# Side-chain replacements in a minibinder against TFIID subunit 12

The surface this binder covers is mostly helical: a stretch of aliphatic and aromatic side chains, bordered by charged residues and a short loop. It belongs to the histone-fold domain of transcription initiation factor TFIID subunit 12 from Drosophila melanogaster.

Target sequence: TKPRLTELVREVDTTTQLDEDVEELLLQIIDDFVEDTVKSTSAFAKHRKSNKIEVRDVQLHFERKYNM

Starting minibinder, 93 residues: SFPERIVERLVSLGEERFVEYTGSDSREELLVLKAIVLAGSLFIFEPFPGGVEEIERVLDEVIEELKEEADEETVEEVERAVDRIIRAYRRSN

The predicted pose of the binder on its target:
């Protein structure tokens, strides 16, 4: 499940400063995204018995987690 | 700005976790991961704060670097994957 930005920060454009608490929450969500992605991708490569992360490992993660 | 902070976090943390989970110092693998992570990050939020421009700018830089490290087939695969993700984002937003 991914949060919608419109639910968090309605009608804010790129030049408007976000509340500091909202920015901190968004950065935490980014941290979780990166952690999950790298961890899963490396695990998929290892499951393939490969020492090399490939495009397909990252795509598999996105398909399973984010339905992309 | 906040879009720049997001991109900086994606890149720096991505690199740290890559080393942590793989133990690899492969520049090619890192750049492949960076490119796709950056593109995929557009879908964390709807819409992405600050639009797609900062992501695209950094993606261009990463892909230019990848051309120095990887063969043409790998670069084309990454470009294709990134393009698919960005087009999907724009279609949805």
């Amino acid at each position: 499940t991914k949060p919608r930005l419109t639910e968090l920060v309605r009608e804010v454009d790129t030049t408007t400063q976000l509340d500091e608490d909202v920015e901190e929450l968004l950065l935490q969500i980014i941290d979780d995204f990166v952690e999950d992605t790298v961890k899963s991708t490396s695990a998929f490569a290892k499951h393939r018995k490969s020492n090399k992360i490939e495009v397909r490992d990252v795509q598999l993660h996105f398909e399973r987690k984010y339905n992309m | 700005s906040f879009p720049e902070r997001i991109v900086e976090r994606l890149v720096s943390l991505g690199e740290e976790r890559f080393v942590e989970y793989t133990g690899s110092d492969s520049r090619e693998e890192l750049l492949v991961l960076k490119a796709i992570v950056l593109a995929g990050s557009l879908f964390i939020f709807e819409p992405f704060p600050g639009g797609v421009e900062e992501i695209e700018r950094v993606l261009d830089e990463v892909i230019e670097e990848l051309k120095e490290e990887a063969d043409e087939e790998t670069v084309e695969e990454v470009e294709r994957a990134v393009d698919r993700i960005i087009r999907a984002y724009r279609r949805s937003n």

Every structure and outcome here is computed, and none has been confirmed by experiment. Each candidate is made from the best design so far, called the reference, and its replacements carry forward only if it ranks higher.

## 1. Glu46Pro

In a word, the predicted effect of Glu46Pro is neutral. This binder loop position gives up a salt bridge with target Lys2, and the proline instead lies against target Leu5, Thr6 and Val9. Nonpolar contact plausibly offsets the lost charge pair. The starting design remains the reference.

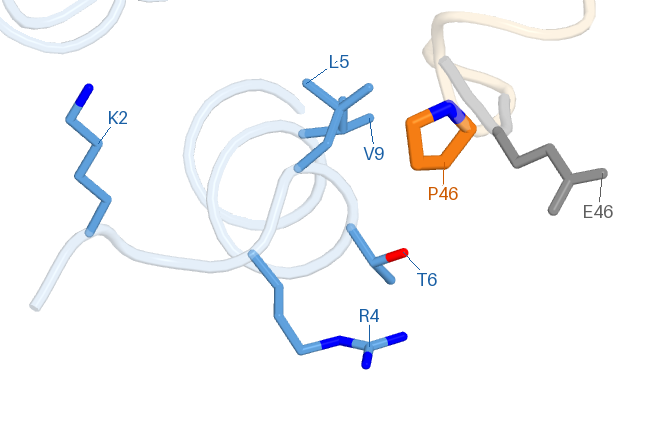
Glu46Pro near target Lys2, Leu5, Thr6 and Val9, with the old side chain gray, the new one orange and target residues blue. Only one of the repeated predictions is pictured each time, with dashes for its possible hydrogen bonds; only those that persist from model to model count as bonds in the text.

## 2. Gly14Phe

Gly14Phe appears beneficial to predicted binding. Glycine, in the binder's first helix, hardly reaches target Val34 and Val38, whereas phenylalanine rests against both. The ring probably fills an empty space over these valines and shields them from water. This candidate becomes the reference.

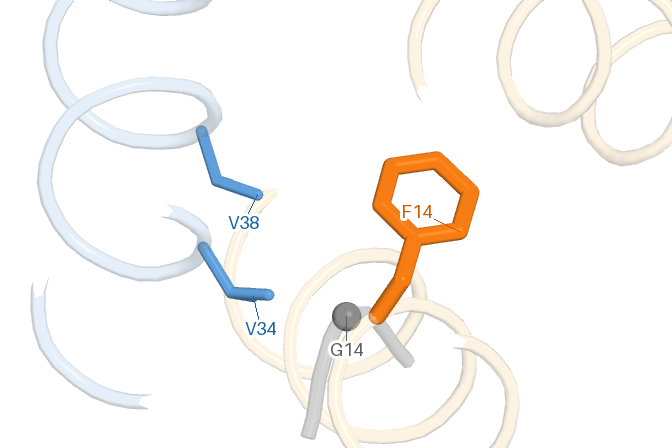
Gly14Phe beside target Val34 and Val38.

## 3. Tyr21Trp + Gly40Leu

Carrying Tyr21Trp + Gly40Leu, the binder is expected to attach far less firmly. Tryptophan keeps the tyrosine's packing but loses its hydrogen bond to target Glu35. In the second helix, leucine meets target Phe33, Phe62 and Tyr66, but the glycine's backbone hydrogen bond to Tyr66 disappears. Either lost bond, or crowding, could be responsible, and neither replacement is kept.

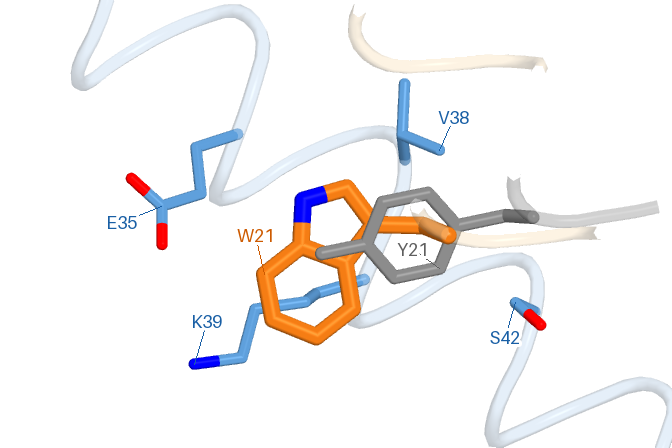
Tyr21Trp beside target Glu35, Val38, Lys39 and Ser42.

## 4. Val32Ile

Following Val32Ile, the modelled complex shows impaired binding. Isoleucine, in the second helix, reaches target Val55, which valine only grazes. Elsewhere, binder Leu10 loses target Phe33 and binder Leu13 loses target Asp31, so the local gain may come at the first helix's expense. The reference stands.

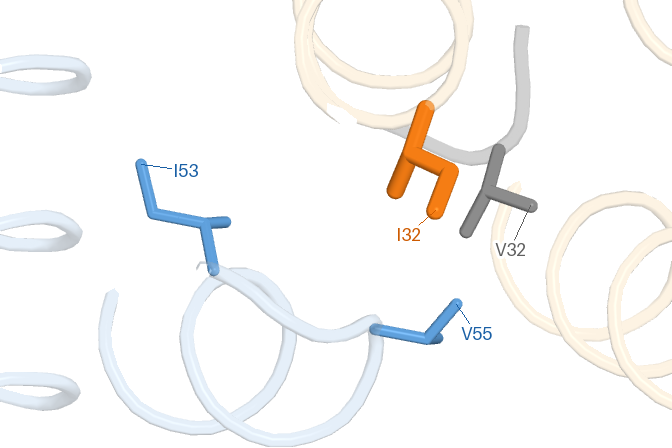
Val32Ile beside target Ile53 and Val55.

## 5. Arg5Tyr + Ile6Val

If tested, Arg5Tyr + Ile6Val is predicted to come out behind the reference. Early in the first helix, tyrosine exchanges a salt bridge with target Glu23 for a hydrogen bond, while the shorter valine keeps target Leu26 but loses Ile30. Either change could loosen this end of the helix, and both are dropped.

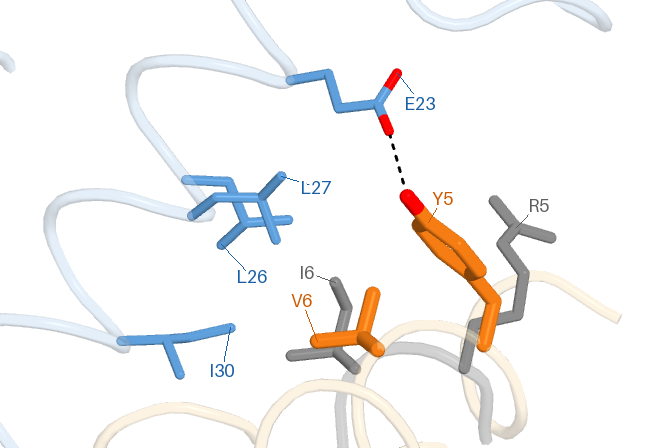
Arg5Tyr + Ile6Val beside target Glu23, Leu26, Leu27 and Ile30.

## 6. Leu13Arg + Val37Gly

The short verdict on Leu13Arg + Val37Gly, as computed, is far better. Arginine preserves the leucine's contacts with target Asp31 and Val34 and adds a salt bridge to Asp31; its long stem and charged tip suit a boundary between nonpolar and acidic surface. Glycine largely withdraws from target Phe33, perhaps giving the second helix room to settle. Their contributions cannot be separated, and both enter the reference.

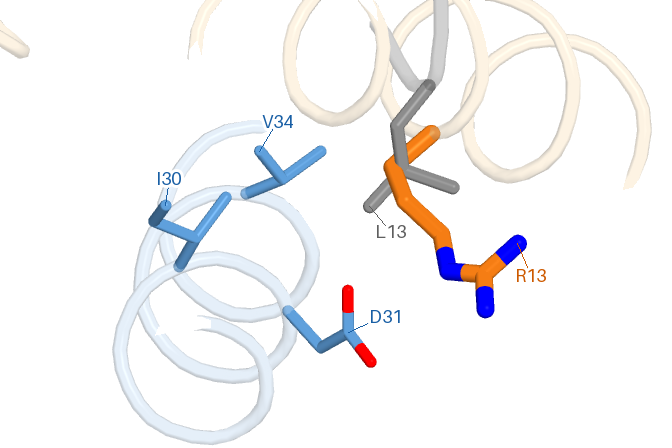
Leu13Arg beside target Ile30, Asp31 and Val34.

## 7. Tyr21Glu + Phe43Gln

Tyr21Glu + Phe43Gln appears inconsequential for predicted binding. Glutamate loses the hydrogen bond to target Glu35 but lies along target Val38, Lys39 and Ser42, while glutamine gives up target Met68. Renewed contact between binder Leu10 and target Phe33 may partly compensate. The reference is unchanged.

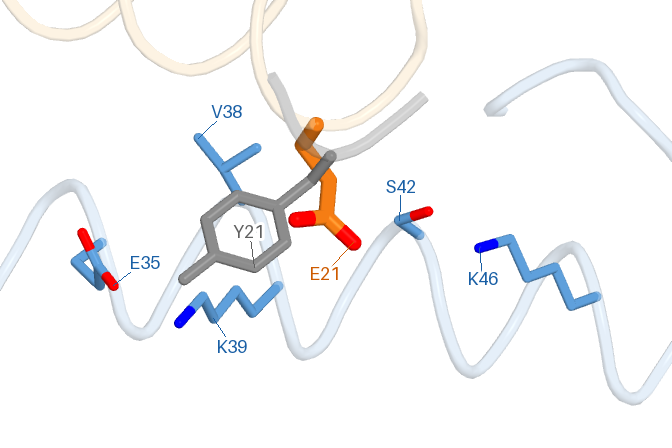
Tyr21Glu beside target Glu35, Val38, Lys39 and Ser42.

## 8. Arg17Val + Leu33Val

With Arg17Val + Leu33Val, the binder is predicted to hold on about as firmly. Binder Val17 touches the same target residues as the arginine: Val34, Glu35 and Val38. Binder Val33 trades target Val38, Thr41 and Val58 for Ile53. Both smaller side chains still find partners, which may explain the tolerance, but neither is kept.

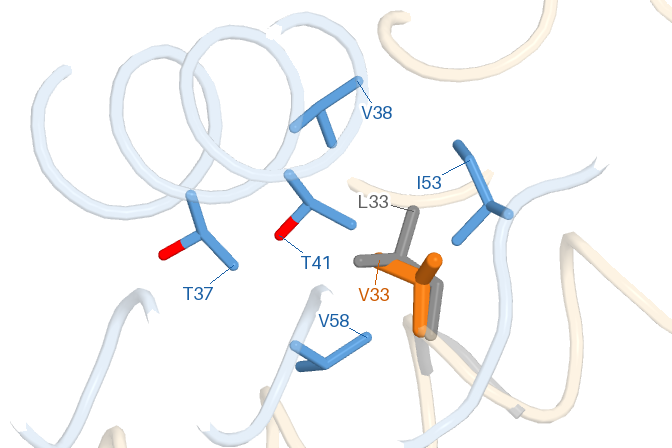
Leu33Val beside target Val38, Thr41, Ile53 and Val58.

## 9. Glu29Trp + Phe48Asn

After Glu29Trp + Phe48Asn, computed binding is severely impaired. Binder position 29 faces the target loop, where tryptophan contacts Ile53 and Glu54 in place of Lys52. Asparagine, in a binder loop, gives up only a glancing contact with target Asp13. Binder Phe2 also loses nonpolar partners, suggesting a wider disturbance that either replacement could cause. Both are discarded.

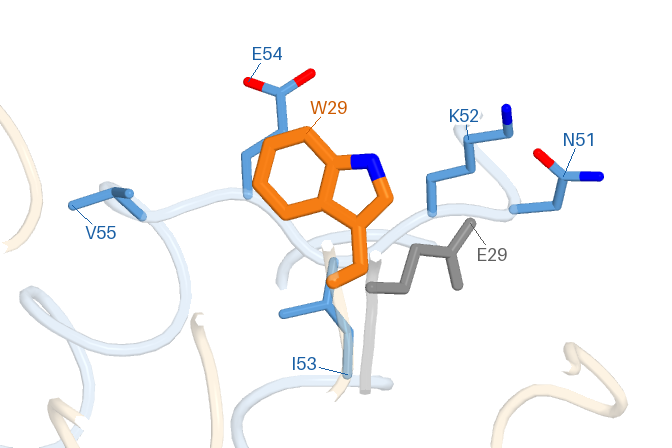
Glu29Trp beside target Lys52, Ile53 and Glu54.

## 10. Val32Ile

Tested on the present reference, Val32Ile is expected to finish level with it. Valine already sits against target Val55 here, and isoleucine does the same, so valine stays. The contrast with candidate 4 suggests that the effect of an extra methyl group depends on the surrounding design.

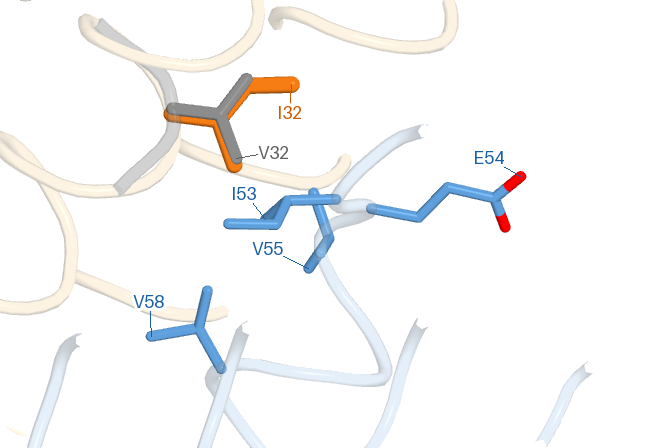
Val32Ile beside target Ile53, Glu54, Val55 and Val58.

## 11. Ile36Leu + Ile44Val

Summed up briefly, the prediction for Ile36Leu + Ile44Val is slightly better. Both lie in the second helix: leucine keeps target Val55 and Val58 but leaves Phe62, and valine keeps target Phe33 but leaves Ile30. Binder Leu10 and Phe14 now reach target Phe33, so the small gain may reflect a closer fit of the first helix. Both replacements carry forward.

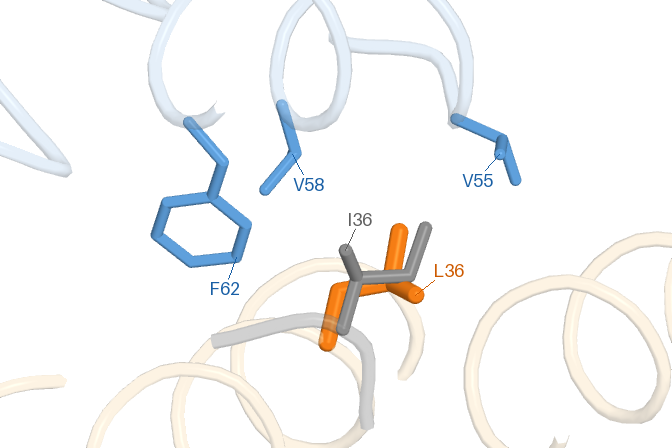
Ile36Leu beside target Val55, Val58 and Phe62.

## 12. Val32Ile + Leu36Ile

Val32Ile + Leu36Ile seems to make little difference to modelled binding. Binder Ile32 stays on target Val55, and binder Ile36 regains target Phe62. Meanwhile binder Ile85 loses that same ring, so packing appears to be redistributed without net benefit. The reference stays as it is.

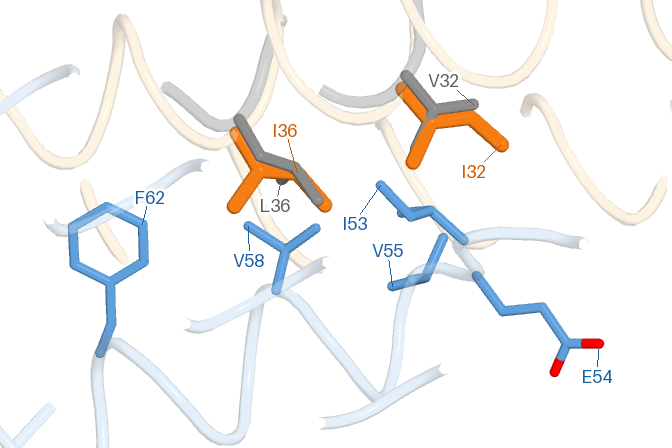
Val32Ile + Leu36Ile beside target Val55, Val58 and Phe62.

## 13. Gly37Phe + Phe45Val

Carrying Gly37Phe + Phe45Val, the binder is predicted to attach much less firmly. Binder Phe45 spans target Leu5, Val9, Leu26, Ile29 and Ile30, whereas valine finds no lasting contact. The new ring at binder position 37 meets target Phe33 and Val34, and the binder shifts on the target. A lost anchor and added bulk are both plausible causes, and neither change is retained.

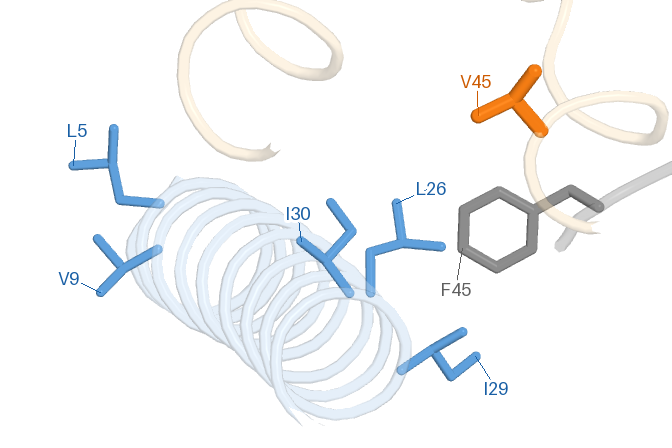
Phe45Val beside target Leu5, Val9, Leu26, Ile29 and Ile30.

## 14. Leu36Val + Gly37Met

Following Leu36Val + Gly37Met, the complex shows greatly impaired predicted binding. Valine still touches target Val55 and Val58. Methionine reaches target Phe33, while binder Phe14 loses it. As in candidate 13, bulk at binder position 37 may interfere with neighboring packing, although the shorter valine could also contribute. The pair is set aside.

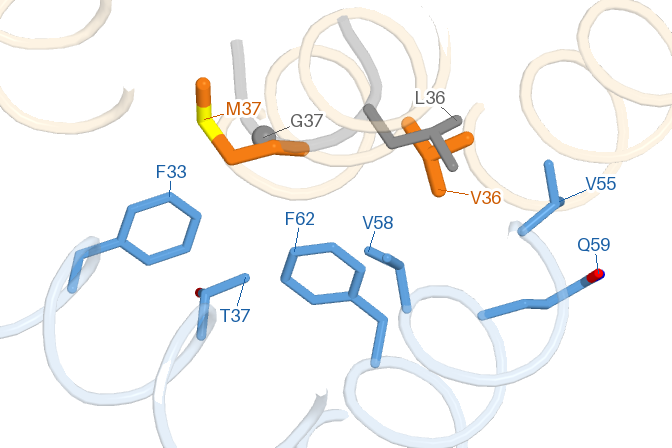
Leu36Val + Gly37Met beside target Phe33, Val55, Val58 and Phe62.

## 15. Val44Leu + Pro47Gln

In a test, Val44Leu + Pro47Gln is expected to come out level with the reference. Leucine keeps target Phe33 and adds Ile29, while glutamine loses the loop proline's contact with target Val9. The nonpolar gain and loss may cancel, and the reference stands.

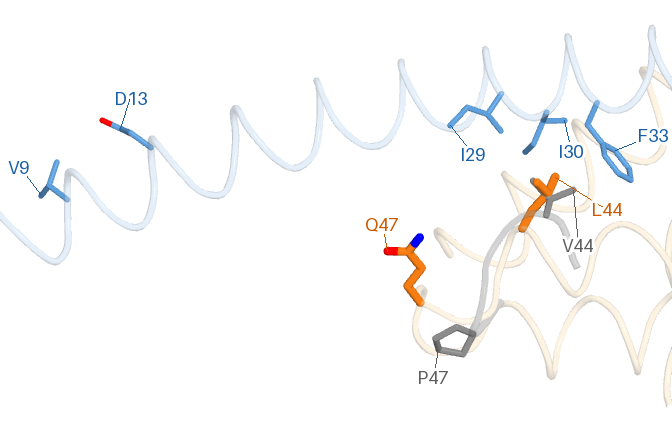
Val44Leu + Pro47Gln beside target Val9, Ile29 and Phe33.

## 16. Gly37Val + Ser41Ala

Put briefly, Gly37Val + Ser41Ala is computed to be slightly worse. Alanine touches target Phe33 as serine does. Valine also meets that ring, while binder Phe14 loses target Phe33 and Thr37. This fits mild crowding at binder position 37, though removing the serine hydroxyl may matter too. Neither is adopted.

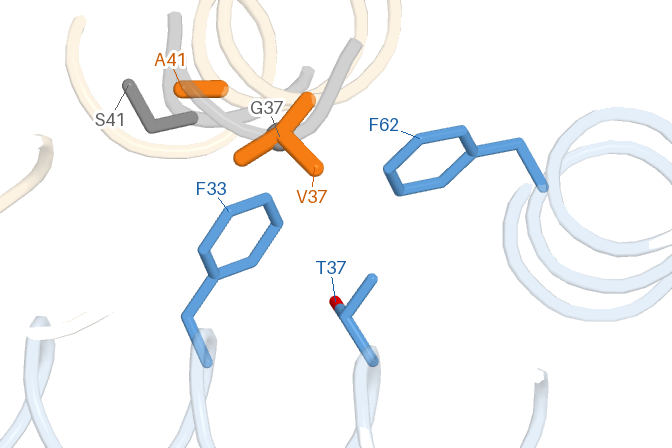
Gly37Val + Ser41Ala beside target Phe33, Thr37 and Phe62.

## 17. Val32Ile + Gly51Ile

Val32Ile + Gly51Ile appears to benefit computed binding. Binder Ile32 keeps target Val55, and binder Ile51, in the third helix, just brushes target Leu26 where glycine has no stable contact. These contacts do little to explain the gain. The earlier results for Val32Ile alone point toward Gly51Ile or the combination, but they come from different references. This candidate becomes the reference.

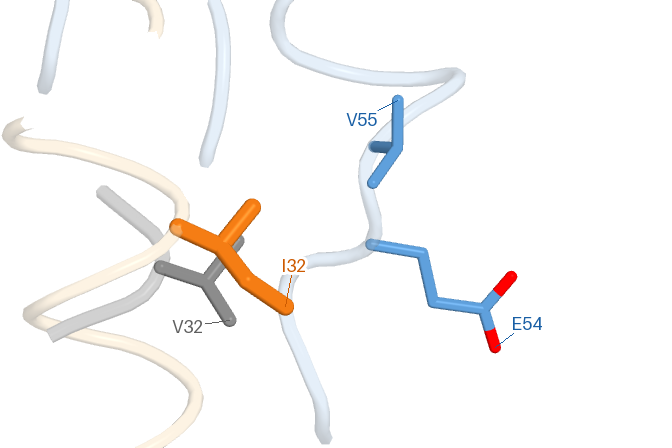
Val32Ile beside target Glu54 and Val55.

## 18. Tyr21Glu + Ile32Lys

With Tyr21Glu + Ile32Lys, the binder is expected to grip less firmly. Glutamate gains a hydrogen bond to target Ser42 but loses target Glu35 and Lys39. Lysine still lies against target Val55, bringing a charge to a nonpolar spot. Since candidate 7 tolerates Tyr21Glu, suspicion leans toward the lysine, without proof. Both are dropped.

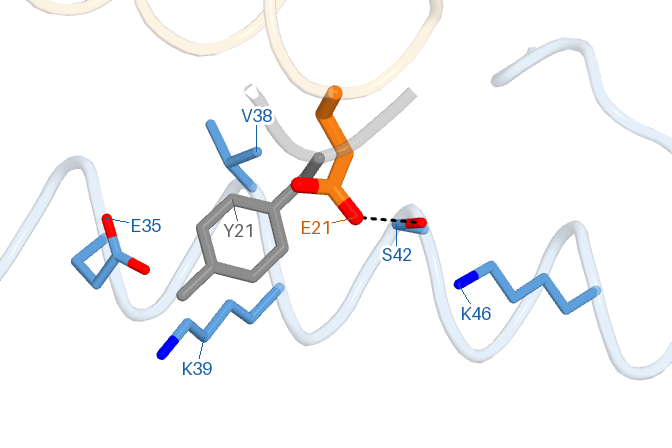
Tyr21Glu beside target Glu35, Val38, Lys39 and Ser42.

## 19. Ile6Phe + Tyr21Lys

After Ile6Phe + Tyr21Lys, the modelled complex shows weaker binding. Phenylalanine extends from target Leu26 to Leu27 and Ile30, although binder Arg9 loses target Leu27. Lysine keeps target Val38 and Lys39 but forfeits the hydrogen bond to target Glu35, and forms no salt bridge in its place. The losses may outweigh the added packing, and the reference holds.

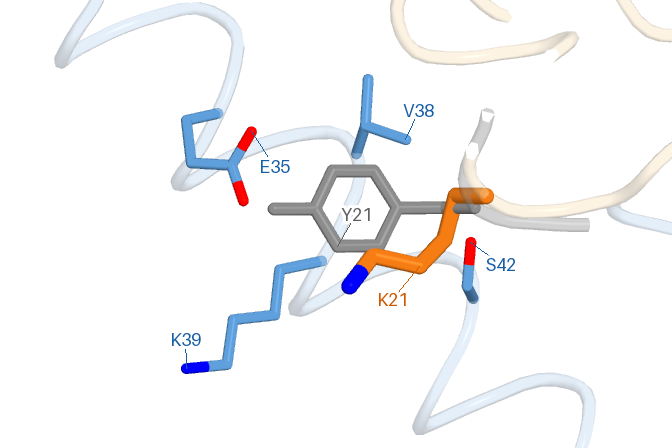
Tyr21Lys beside target Glu35, Val38, Lys39 and Ser42.

## The resulting design and what the target favors

Candidate 17 is the best overall, and is predicted to be far better than the start. It carries Leu13Arg + Gly14Phe + Val32Ile + Ile36Leu + Val37Gly + Ile44Val + Gly51Ile.

Final sequence: SFPERIVERLVSRFEERFVEYTGSDSREELLILKALGLAGSLFVFEPFPGIVEEIERVLDEVIEELKEEADEETVEEVERAVDRIIRAYRRSN

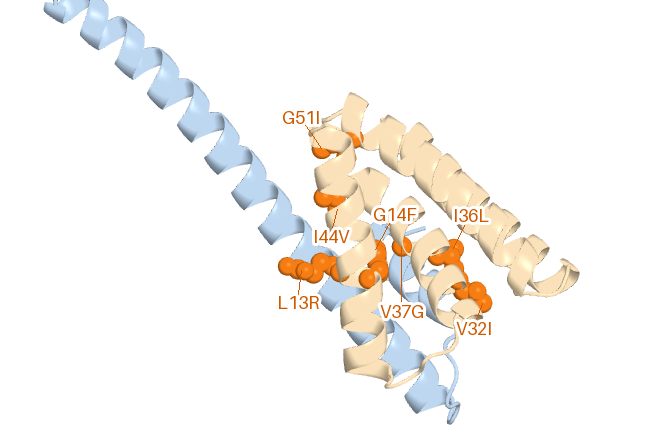
The whole final complex, with the target pale blue, the binder pale orange and side chains that differ from the start as orange spheres.

On the binder's first helix, the predictions favor a nonpolar center with polar groups at its edge. The clearest case is phenylalanine at position 14, which helps on its own and ends up covering target Phe33, Val34, Thr37 and Val38. Alongside it, binder Arg5, Arg13 and Arg17 pair with target Glu23, Asp31 and Glu35 respectively, although Arg17 seems replaceable. Tyrosine at binder position 21 combines packing with a hydrogen bond to target Glu35, and no candidate replacing it ranks higher.

On the second helix, they favor medium aliphatic side chains at binder positions 32, 33 and 36, over the patch formed by target Val38, Val55 and Val58. Binder Glu29 meets the target loop, Val44 rests on target Phe33, and Phe45 covers target Leu26 and Ile30. The best design has glycine at binder positions 37 and 40, and isoleucine at 51 for reasons that remain unclear.

The predictions disfavor candidates that add bulk at binder positions 29, 37 or 40, shrink Phe45, or put lysine at 32. Each of these warnings comes from paired replacements and so remains an inference. Overall, they favor filling the space over target Val34 and Val38 while leaving room where the second helix passes target Phe33.